# Shaping a minibinder against an eL8/eL30/eS12/Gadd45 domain protein

The target is a ribosomal protein eL8/eL30/eS12/Gadd45 domain-containing protein, modelled with this sequence: MSKILEKSLKDAHKENQLTMGTKQVLNSIKNSKLIVLSQSVNKEIIEKIESDAKKEKVPLVNFQGTSVALGRLCGLQFRISTISFTSITDANIKSILKDTEAEKKND

The starting design is a helical minibinder of 68 residues: SLAYEARELVEEFKEEDPELYSEEALEKDPRGIIKKAIERYKNIKNPSKEEKKVIKDHIKELEELLKQ

In silico complex, binder last:
């Protein structure tokens, strides 16, 4: 798992820079800098988010874990399936995308 | 399914409350686990505005499962 993703999620949560929940993320894709999807998301919802994110040129990370794991990574007291950053640096986005792609290949 | 969700709730909360979210409780009373989880979500302290939205949706989903 990316340590940059974990730190970025926890920092953004502390600063109120996350949009949380599938419905809320879908309604605010234009304001999103990076979207994170857990493995728990329904396929129809994944396809909708991917389509809208591509249209708005918002990068998307497929988190290799459950909604419980994602919630814990964010420091939440509950599970969460979809989350987005409203503020994050391009450098951190690139690092997160690179780390996530490396994890997929190690399977 | 209700049984699948009860197991997910056990995994979610067993570290913080292993007595209430145990394999024994899951086997004996999975609906009880759903009900306990609803109360736990209602009692989360100091949620942000964004967290409140998600918590409300989680409660609604669990309440719908109890109707089955």
């Amino acid at each position: 798992m990316s340590k940059i993703l974990e730190k970025s999620l926890k920092d953004a949560h502390k600063e109120n820079q996350l949009t949380m929940g599938t419905k809320q993320v879908l309604n605010s894709i234009k304001n999103s800098k990076l979207i994170v999807l857990s493995q728990s998301v329904n396929k129809e919802i994944i396809e909708k988010i991917e389509s809208d994110a591509k249209k708005e040129k918002v990068p998307l990370v497929n988190f290799q874990g459950t909604s419980v794991a994602l919630g814990r990574l964010c420091g939440l007291q509950f599970r969460i399936s979809t989350i987005s950053f409203t503020s994050i640096t391009d450098a951190n986005i690139k690092s997160i995308l690179k780390d996530t792609e490396a994890e997929k290949k190690n399977d | 399914s209700l049984a699948y969700e009860a197991r997910e709730l056990v995994e979610e909360f067993k570290e913080e409350d292993p007595e209430l979210y145990s394999e024994e409780a899951l086997e004996k009373d999975p609906r009880g686990i759903i009900k306990k989880a609803i109360e736990r979500y209602k009692n989360i302290k100091n949620p942000s505005k964004e967290e409140k939205k998600v918590i409300k949706d989680h409660i609604k989903e669990l309440e719908e499962l109890l109707k089955q």

The site centres on a target loop running from Leu76 to Ile80. There, target Phe78 offers an aromatic ring for packing, while target Arg79 offers a positive charge and backbone groups for hydrogen bonding. Target His13, Met20, Val68 and Arg72 lie around it. The binder meets this surface with helices 1, 3 and 4 and the loop preceding helix 4. Below, residues belong to the binder unless marked as the target's.

All structures and binding outcomes here come from computation, and none is measured.

## Round 1

The binder receives leucine in place of Glu5 and glutamine in place of Tyr41. Glu5, in helix 1, forms a salt bridge with target Arg79, and Tyr41, in helix 3, rests against target Phe78.

Bearing these replacements, the binder is predicted to bind less strongly, so the starting design remains the running best. Both new residues only graze those partners. Glu12 also loses its salt bridge to target Arg79, although Glu61 gains one. Lost charge pairing and lost aromatic packing are both plausible causes.

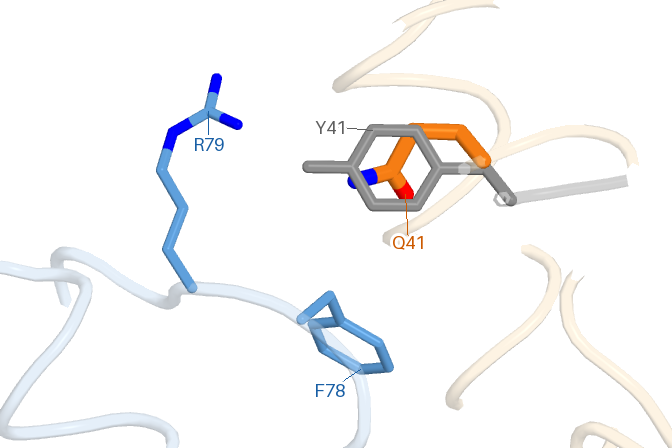
Glutamine in place of Tyr41 near target Phe78 and Arg79, with the old side chain gray, the new one orange and target residues blue. The close-ups each come from a single predicted structure, whose polar contacts are dashed; the discussion ignores those that don't recur across predictions.

## Round 2

This round puts valine in place of Leu9, a helix 1 residue in marginal contact with target Arg79.

The change is predicted to help binding and is carried forward. Valine is just as peripheral, but Tyr41 gains a hydrogen bond to target Arg79. The smaller side chain may act indirectly, letting its neighbours settle differently.

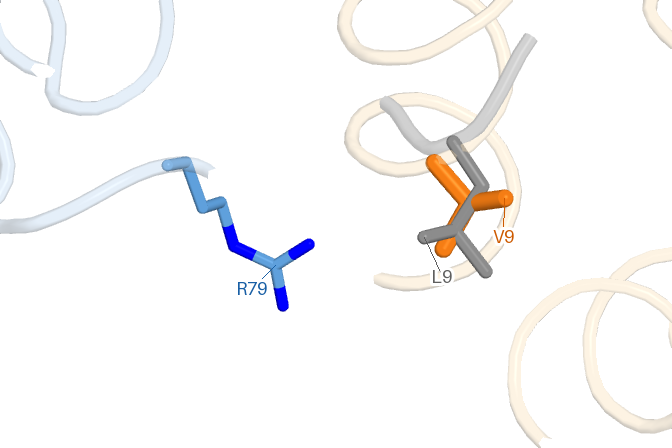
Valine in place of Leu9, with target Arg79.

## Round 3

Next comes lysine in place of Glu12. This helix 1 glutamate lies against target Val68, Phe78 and Arg79, forms a salt bridge with that arginine and hydrogen-bonds to its backbone. The glutamate's own backbone bonds to target Arg72.

Placed in the running best, lysine shifts predicted binding very unfavorably and is dropped. It touches target Val68, Gln77 and Phe78 and bonds to the backbone of target Leu76, but loses the links to both arginines. A positive charge probably fits poorly beside two others.

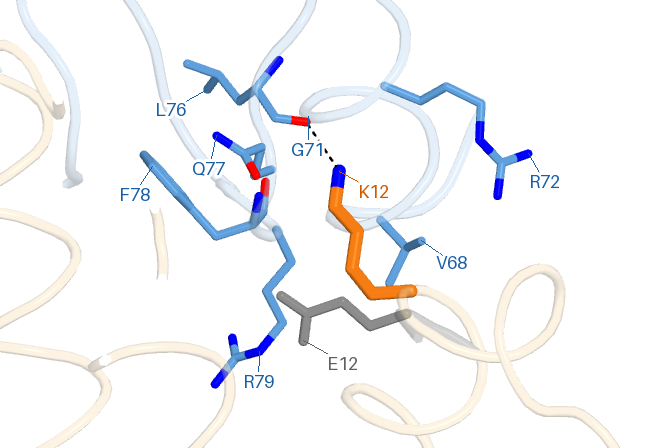
Lysine in place of Glu12, with target Val68, Arg72 and Leu76 through Arg79.

## Round 4

The loop before helix 4 receives methionine in place of Ile44 and leucine in place of Pro47. Ile44 leans on target Gln77, while Pro47 has no lasting target contact.

With both made, recognition of the target is expected to improve, and both join the running best. Met44 reaches target Gln77 and Phe78, which Leu47 only brushes. Glu8 gains a hydrogen bond to target Ser67, while Tyr41 stops packing against target Phe78. Methionine's long, flexible side chain may suit the ring, but removing proline may also relax the loop.

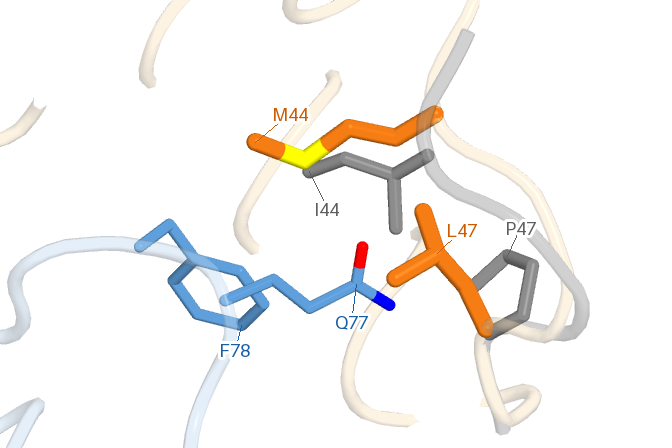
Methionine in place of Ile44 and leucine in place of Pro47, with target Gln77 and Phe78.

## Round 5

This variant has methionine in place of Glu5, alanine in place of Glu11, lysine in place of Leu47 and asparagine in place of His58. Glu5 pairs with the charge of target Arg79, and His58 bonds to that residue's backbone. The Glu11 backbone bonds to target Arg72, and Leu47 skims target Gln77 and Phe78.

With these replacements, the modelled binder holds the target less firmly, and none is kept. Ala11 and Asn58 preserve the old hydrogen bonds, and Lys47 adds one to target Gln77, but Met5 trades a salt bridge for packing. Hydrogen bonds from Glu51 to target His13 and from the Lys45 backbone to target Gln77 disappear. These losses may outweigh the gains, though no single replacement can be blamed.

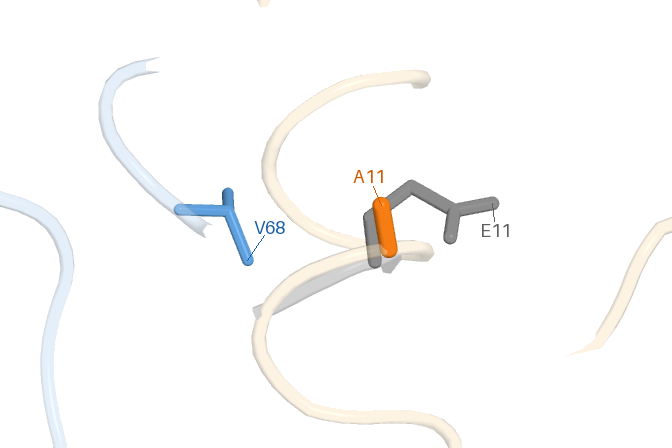
Alanine in place of Glu11, with target Val68.

## Round 6

Helix 4 receives arginine in place of Glu51, which hydrogen-bonds to target His13 and lies against target Met20, Leu76 and Phe78.

Bearing arginine, the binder is predicted to bind far less strongly, so Glu51 stays. Arg51 keeps these contacts except target Met20. Elsewhere, Glu15 loses a salt bridge to target Arg72, and Lys45 its backbone bond to target Gln77. A hydrogen bond to the histidine seems insufficient by itself; charge or size probably matters too.

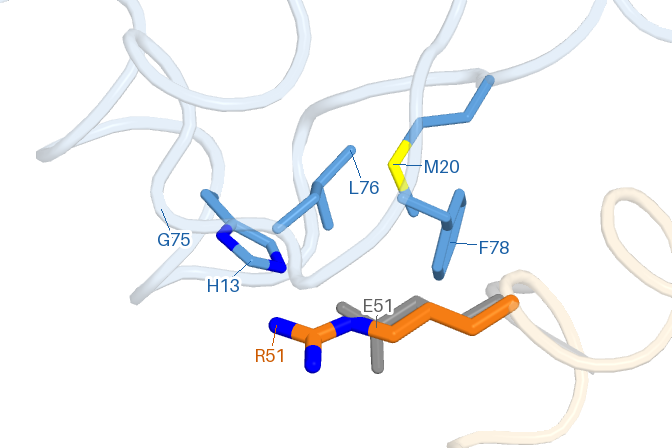
Arginine in place of Glu51, with target His13, Met20, Leu76 and Phe78.

## Round 7

The replacements are glutamine in place of Glu12, asparagine in place of Met44, phenylalanine in place of Glu51 and threonine in place of Asp57. The first three old residues all contact target Phe78, with Glu12 also bonding to target Arg79 and Glu51 to target His13. Asp57, in helix 4, grazes target Lys23 and Gln24.

The combination badly hurts predicted binding and is discarded. No reliable arrangement of the complex emerges, so new contacts cannot be read. Disturbing three interface positions together is a likely cause.

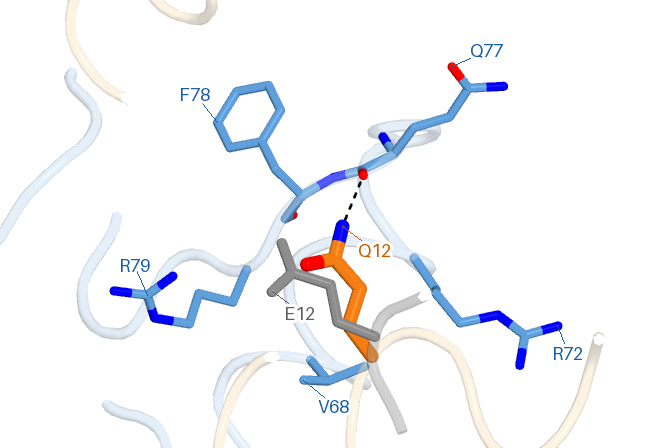
Glutamine in place of Glu12, with target Val68, Arg72, Gln77, Phe78 and Arg79.

## Round 8

This round puts histidine in place of Asn46, a loop residue in light contact with target Gln77.

Placed in the running best, histidine leaves predicted binding about where it was, and Asn46 is retained. The contact remains faint, suggesting that neither side chain contributes much.

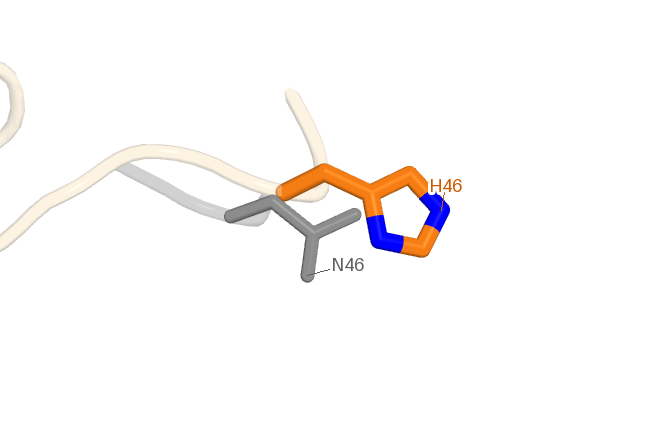
Histidine in place of Asn46, with no target residue close enough to draw.

## Round 9

The binder receives methionine in place of Asn46 and valine in place of Glu51. Asn46 skims target Gln77, while Glu51 spans target His13, Met20, Leu76 and Phe78.

Should both be made, recognition is expected to deteriorate sharply, so neither is kept. Met46 finds no steady partner, Val51 retains only target Phe78, and Met44 and Lys45 lose contacts with target Gln77. Short, nonpolar valine is the likelier culprit, although this pair cannot establish that.

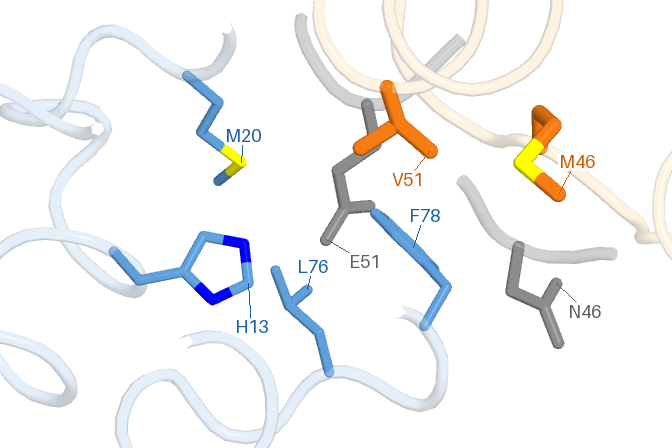
Valine in place of Glu51 and methionine in place of Asn46, with target His13, Met20, Leu76 and Phe78.

## Round 10

This variant has glutamine in place of each of Glu8, Glu12 and Asp57, and asparagine in place of Met44. Glu8 bonds to target Ser67 from helix 1, Glu12 pairs with target Arg79, Met44 covers target Gln77 and Phe78, and Asp57 brushes target Lys23 and Gln24.

With these replacements, the binder is predicted to hold the target far less firmly, and the running best stands. The variant's position on the target is uncertain. It shares Gln12 and Asn44 with round 7, which casts suspicion on them without isolating either.

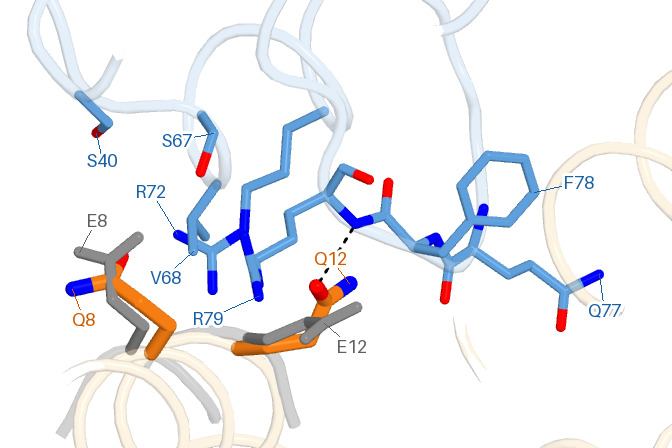
Glutamine in place of Glu8 and of Glu12, with target residues including Ser40, Ser67, Arg72 and Arg79.

## Round 11

Helix 1 receives tryptophan in place of Phe13, which only just reaches target Gln77.

Bearing tryptophan, the binder is computed to bind less strongly, and Phe13 stays. The larger ring adds no contact of its own. Glu12 gains contact with target Val68, but Glu15 loses its salt bridge to target Arg72 and Glu51 its packing against target Met20. The bulk may shift the binder, though the contacts give no clear explanation.

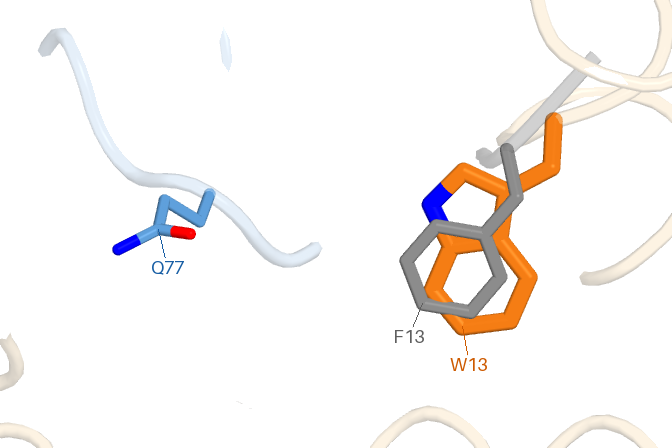
Tryptophan in place of Phe13, with target Gln77.

## Round 12

The replacements are leucine in place of Ser48, asparagine in place of Glu51, leucine in place of Val54 and glutamate in place of Ile55. Ser48, in the loop, has no steady target partner. The others meet target Phe78 from helix 4, with Glu51 also bonding to target His13 and Val54 touching target Met20 and Ile80.

The set greatly hurts predicted binding and is dropped. No dependable docking results. A charge at position 55 may be poorly tolerated against the aromatic ring, but the changes at 51 and 54 could matter as much.

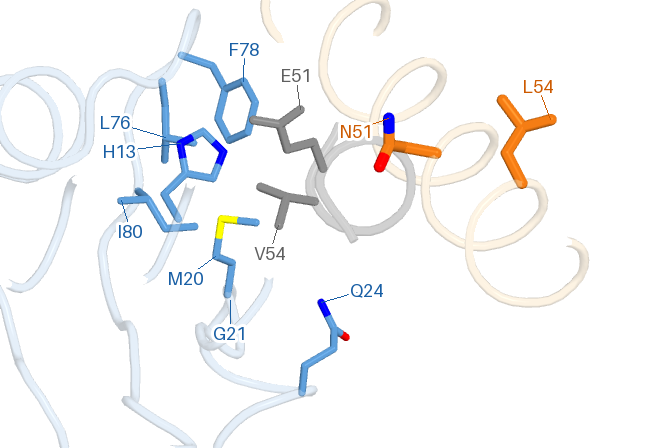
Asparagine in place of Glu51 and leucine in place of Val54, overlaid on the running best, with target His13, Met20, Phe78 and Ile80.

## Round 13

The binder receives isoleucine in place of Glu5, lysine in place of Leu20, leucine in place of Ala25 and lysine in place of Glu50. Glu5 pairs with target Arg79, and Glu50, in helix 4, skims target Leu18, Thr19 and Met20. Leu20, in a loop, and Ala25, in helix 2, make no lasting target contact.

Placed in the running best, these replacements shift predicted binding favorably, and all four are kept. Lys50 hydrogen-bonds to target Asn16 and the backbone of target Leu18, and lies against target Met20. Tyr4 and Glu8 gain bonds to target Ser40. Positions 20 and 25 remain uninvolved, while the salt bridges from positions 5 and 15 disappear, as does Glu51's packing against target Met20. Lysine's long stem and hydrogen-donating tip plausibly suit position 50, but its contribution is not isolated.

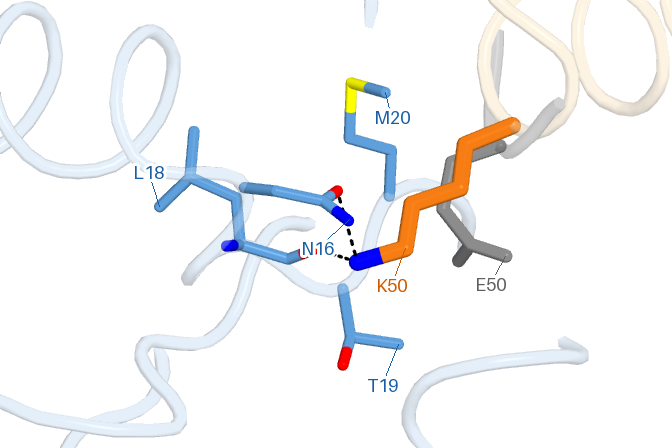
Lysine in place of Glu50, with target Asn16, Leu18, Thr19 and Met20.

## Round 14

This variant has aspartate in place of Glu12, glutamine in place of Glu15, phenylalanine in place of Lys53 and alanine in place of Val54. Glu12 engages target Val68, Phe78 and Arg79, and Val54 meets target Met20, Phe78 and Ile80. Glu15 and Lys53 graze target Arg72 and Gln24, respectively.

With all four made, recognition is expected to deteriorate greatly, and none is kept. Asp12 forms its salt bridge with target Arg72 instead of Arg79, which pairs with Glu8 and loses its bond to Tyr41. Ala54 falls short of target Ile80, and Gln15 and Phe53 have no steady partners. Reduced reach at 12, at 54 or at both may be responsible.

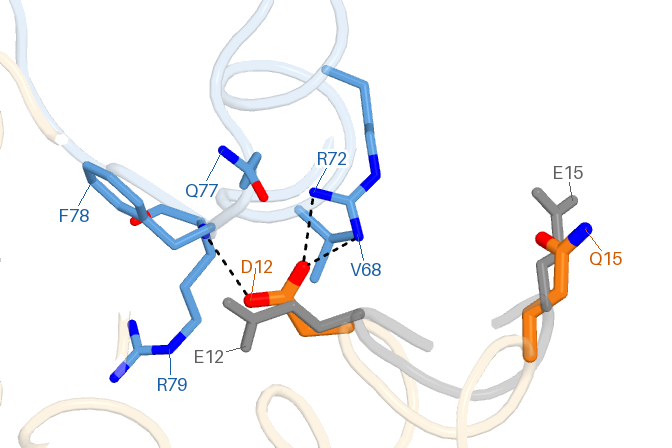
Aspartate in place of Glu12 and glutamine in place of Glu15, with target Val68, Arg72, Gln77, Phe78 and Arg79.

## Round 15

Valine in place of Glu51 is now tried alone. The glutamate bonds to target His13 and rests against target Leu76 and Phe78.

With valine, the modelled binder holds the target far less firmly, so Glu51 remains. Val51 touches only target Phe78. Glu11 and Glu12 also slip from target Val68, and Tyr41 loses its bond to target Arg79. This replacement alone thus suffices for a large loss, probably because valine lacks glutamate's reach and charged tip.

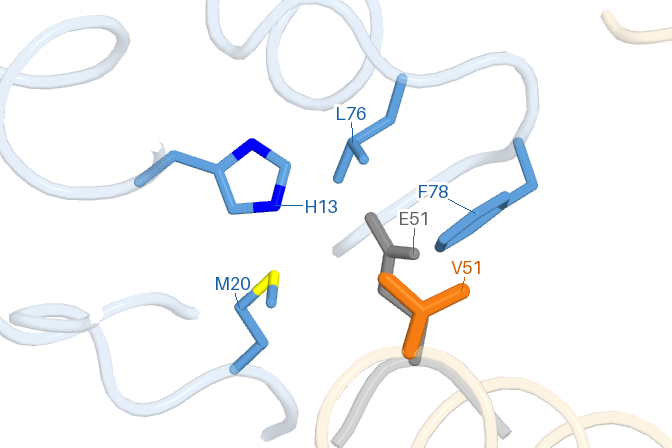
Valine in place of Glu51, with target His13, Met20, Leu76 and Phe78.

## Round 16

The loop receives serine in place of Met44, which lies across target Gln77 and Phe78.

Bearing serine, the binder is predicted to bind less strongly, and Met44 stays. Ser44 hardly reaches target Phe78. Phe13 and Tyr41 gain contact with that ring, but Val54 loses it, and Glu51 loses its bond to target His13. A small polar residue seems unable to supply methionine's packing.

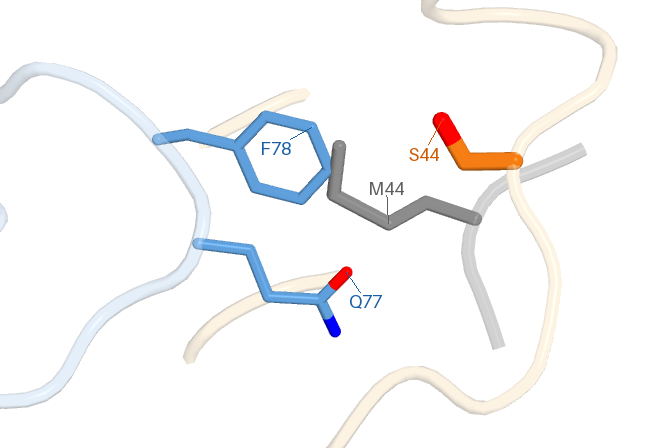
Serine in place of Met44, with target Gln77 and Phe78.

## Round 17

The binder receives arginine in place of Glu11 and isoleucine in place of Val54. Glu11 touches target Val68 and bonds through its backbone to target Arg72. Val54 sits against target Met20, Phe78 and Ile80.

The pair hurts predicted binding severely and is discarded. Arg11 only skims target Thr66, Val68 and Arg72. Ile54 keeps valine's partners, but Lys50 stops packing against target Met20, and His58 against target Arg79. Charge repulsion at 11 and crowding at 54 are both possible, and this round cannot separate them.

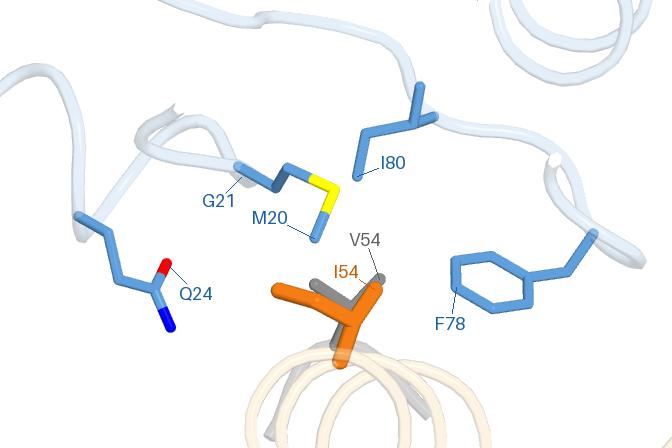
Isoleucine in place of Val54, with target Met20, Gly21, Gln24, Phe78 and Ile80.

## What the target wants from a binder

The overall best is the round 13 design, which is predicted to bind far better than the start through a confidently modelled interface. It carries Val9 from round 2, Met44 and Leu47 from round 4, and Ile5, Lys20, Leu25 and Lys50 from round 13.

Its sequence is: SLAYIAREVVEEFKEEDPEKYSEELLEKDPRGIIKKAIERYKNMKNLSKKEKKVIKDHIKELEELLKQ

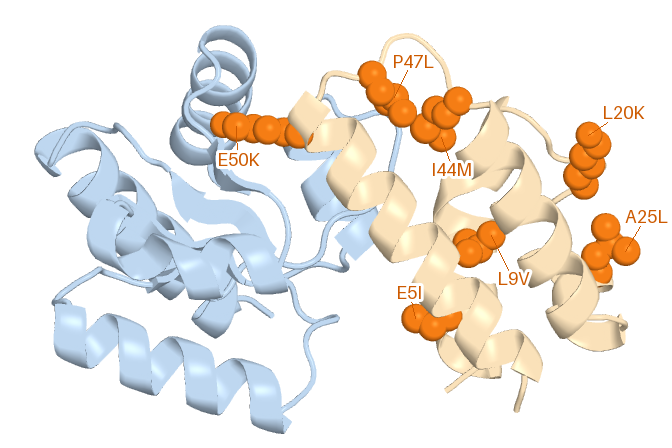
The final complex, with the target pale blue, the binder pale orange and side chains that differ from the start as orange spheres.

The predictions favor two glutamates as anchors: Glu12, paired with target Arg79, and Glu51, reaching target His13. Tyr41, His58 and Glu61 add polar contacts to target Arg79. Around target Phe78 they favor nonpolar packing, supplied by a long side chain at 44 together with Leu47, Val54 and Ile55. At the edges, the favored design bonds Lys50 to target Asn16 and Leu18, Tyr4 to target Ser40, and Glu8 to target Ser40 and Ser67, though none of these is tested alone.

The predictions most clearly disfavor a positive charge at 12 or 51, valine at 51, serine at 44 and tryptophan at 13. Combined replacements also advise, less certainly, against neutralizing or shortening Glu12, resizing Val54, or placing arginine at 11 or glutamate at 55.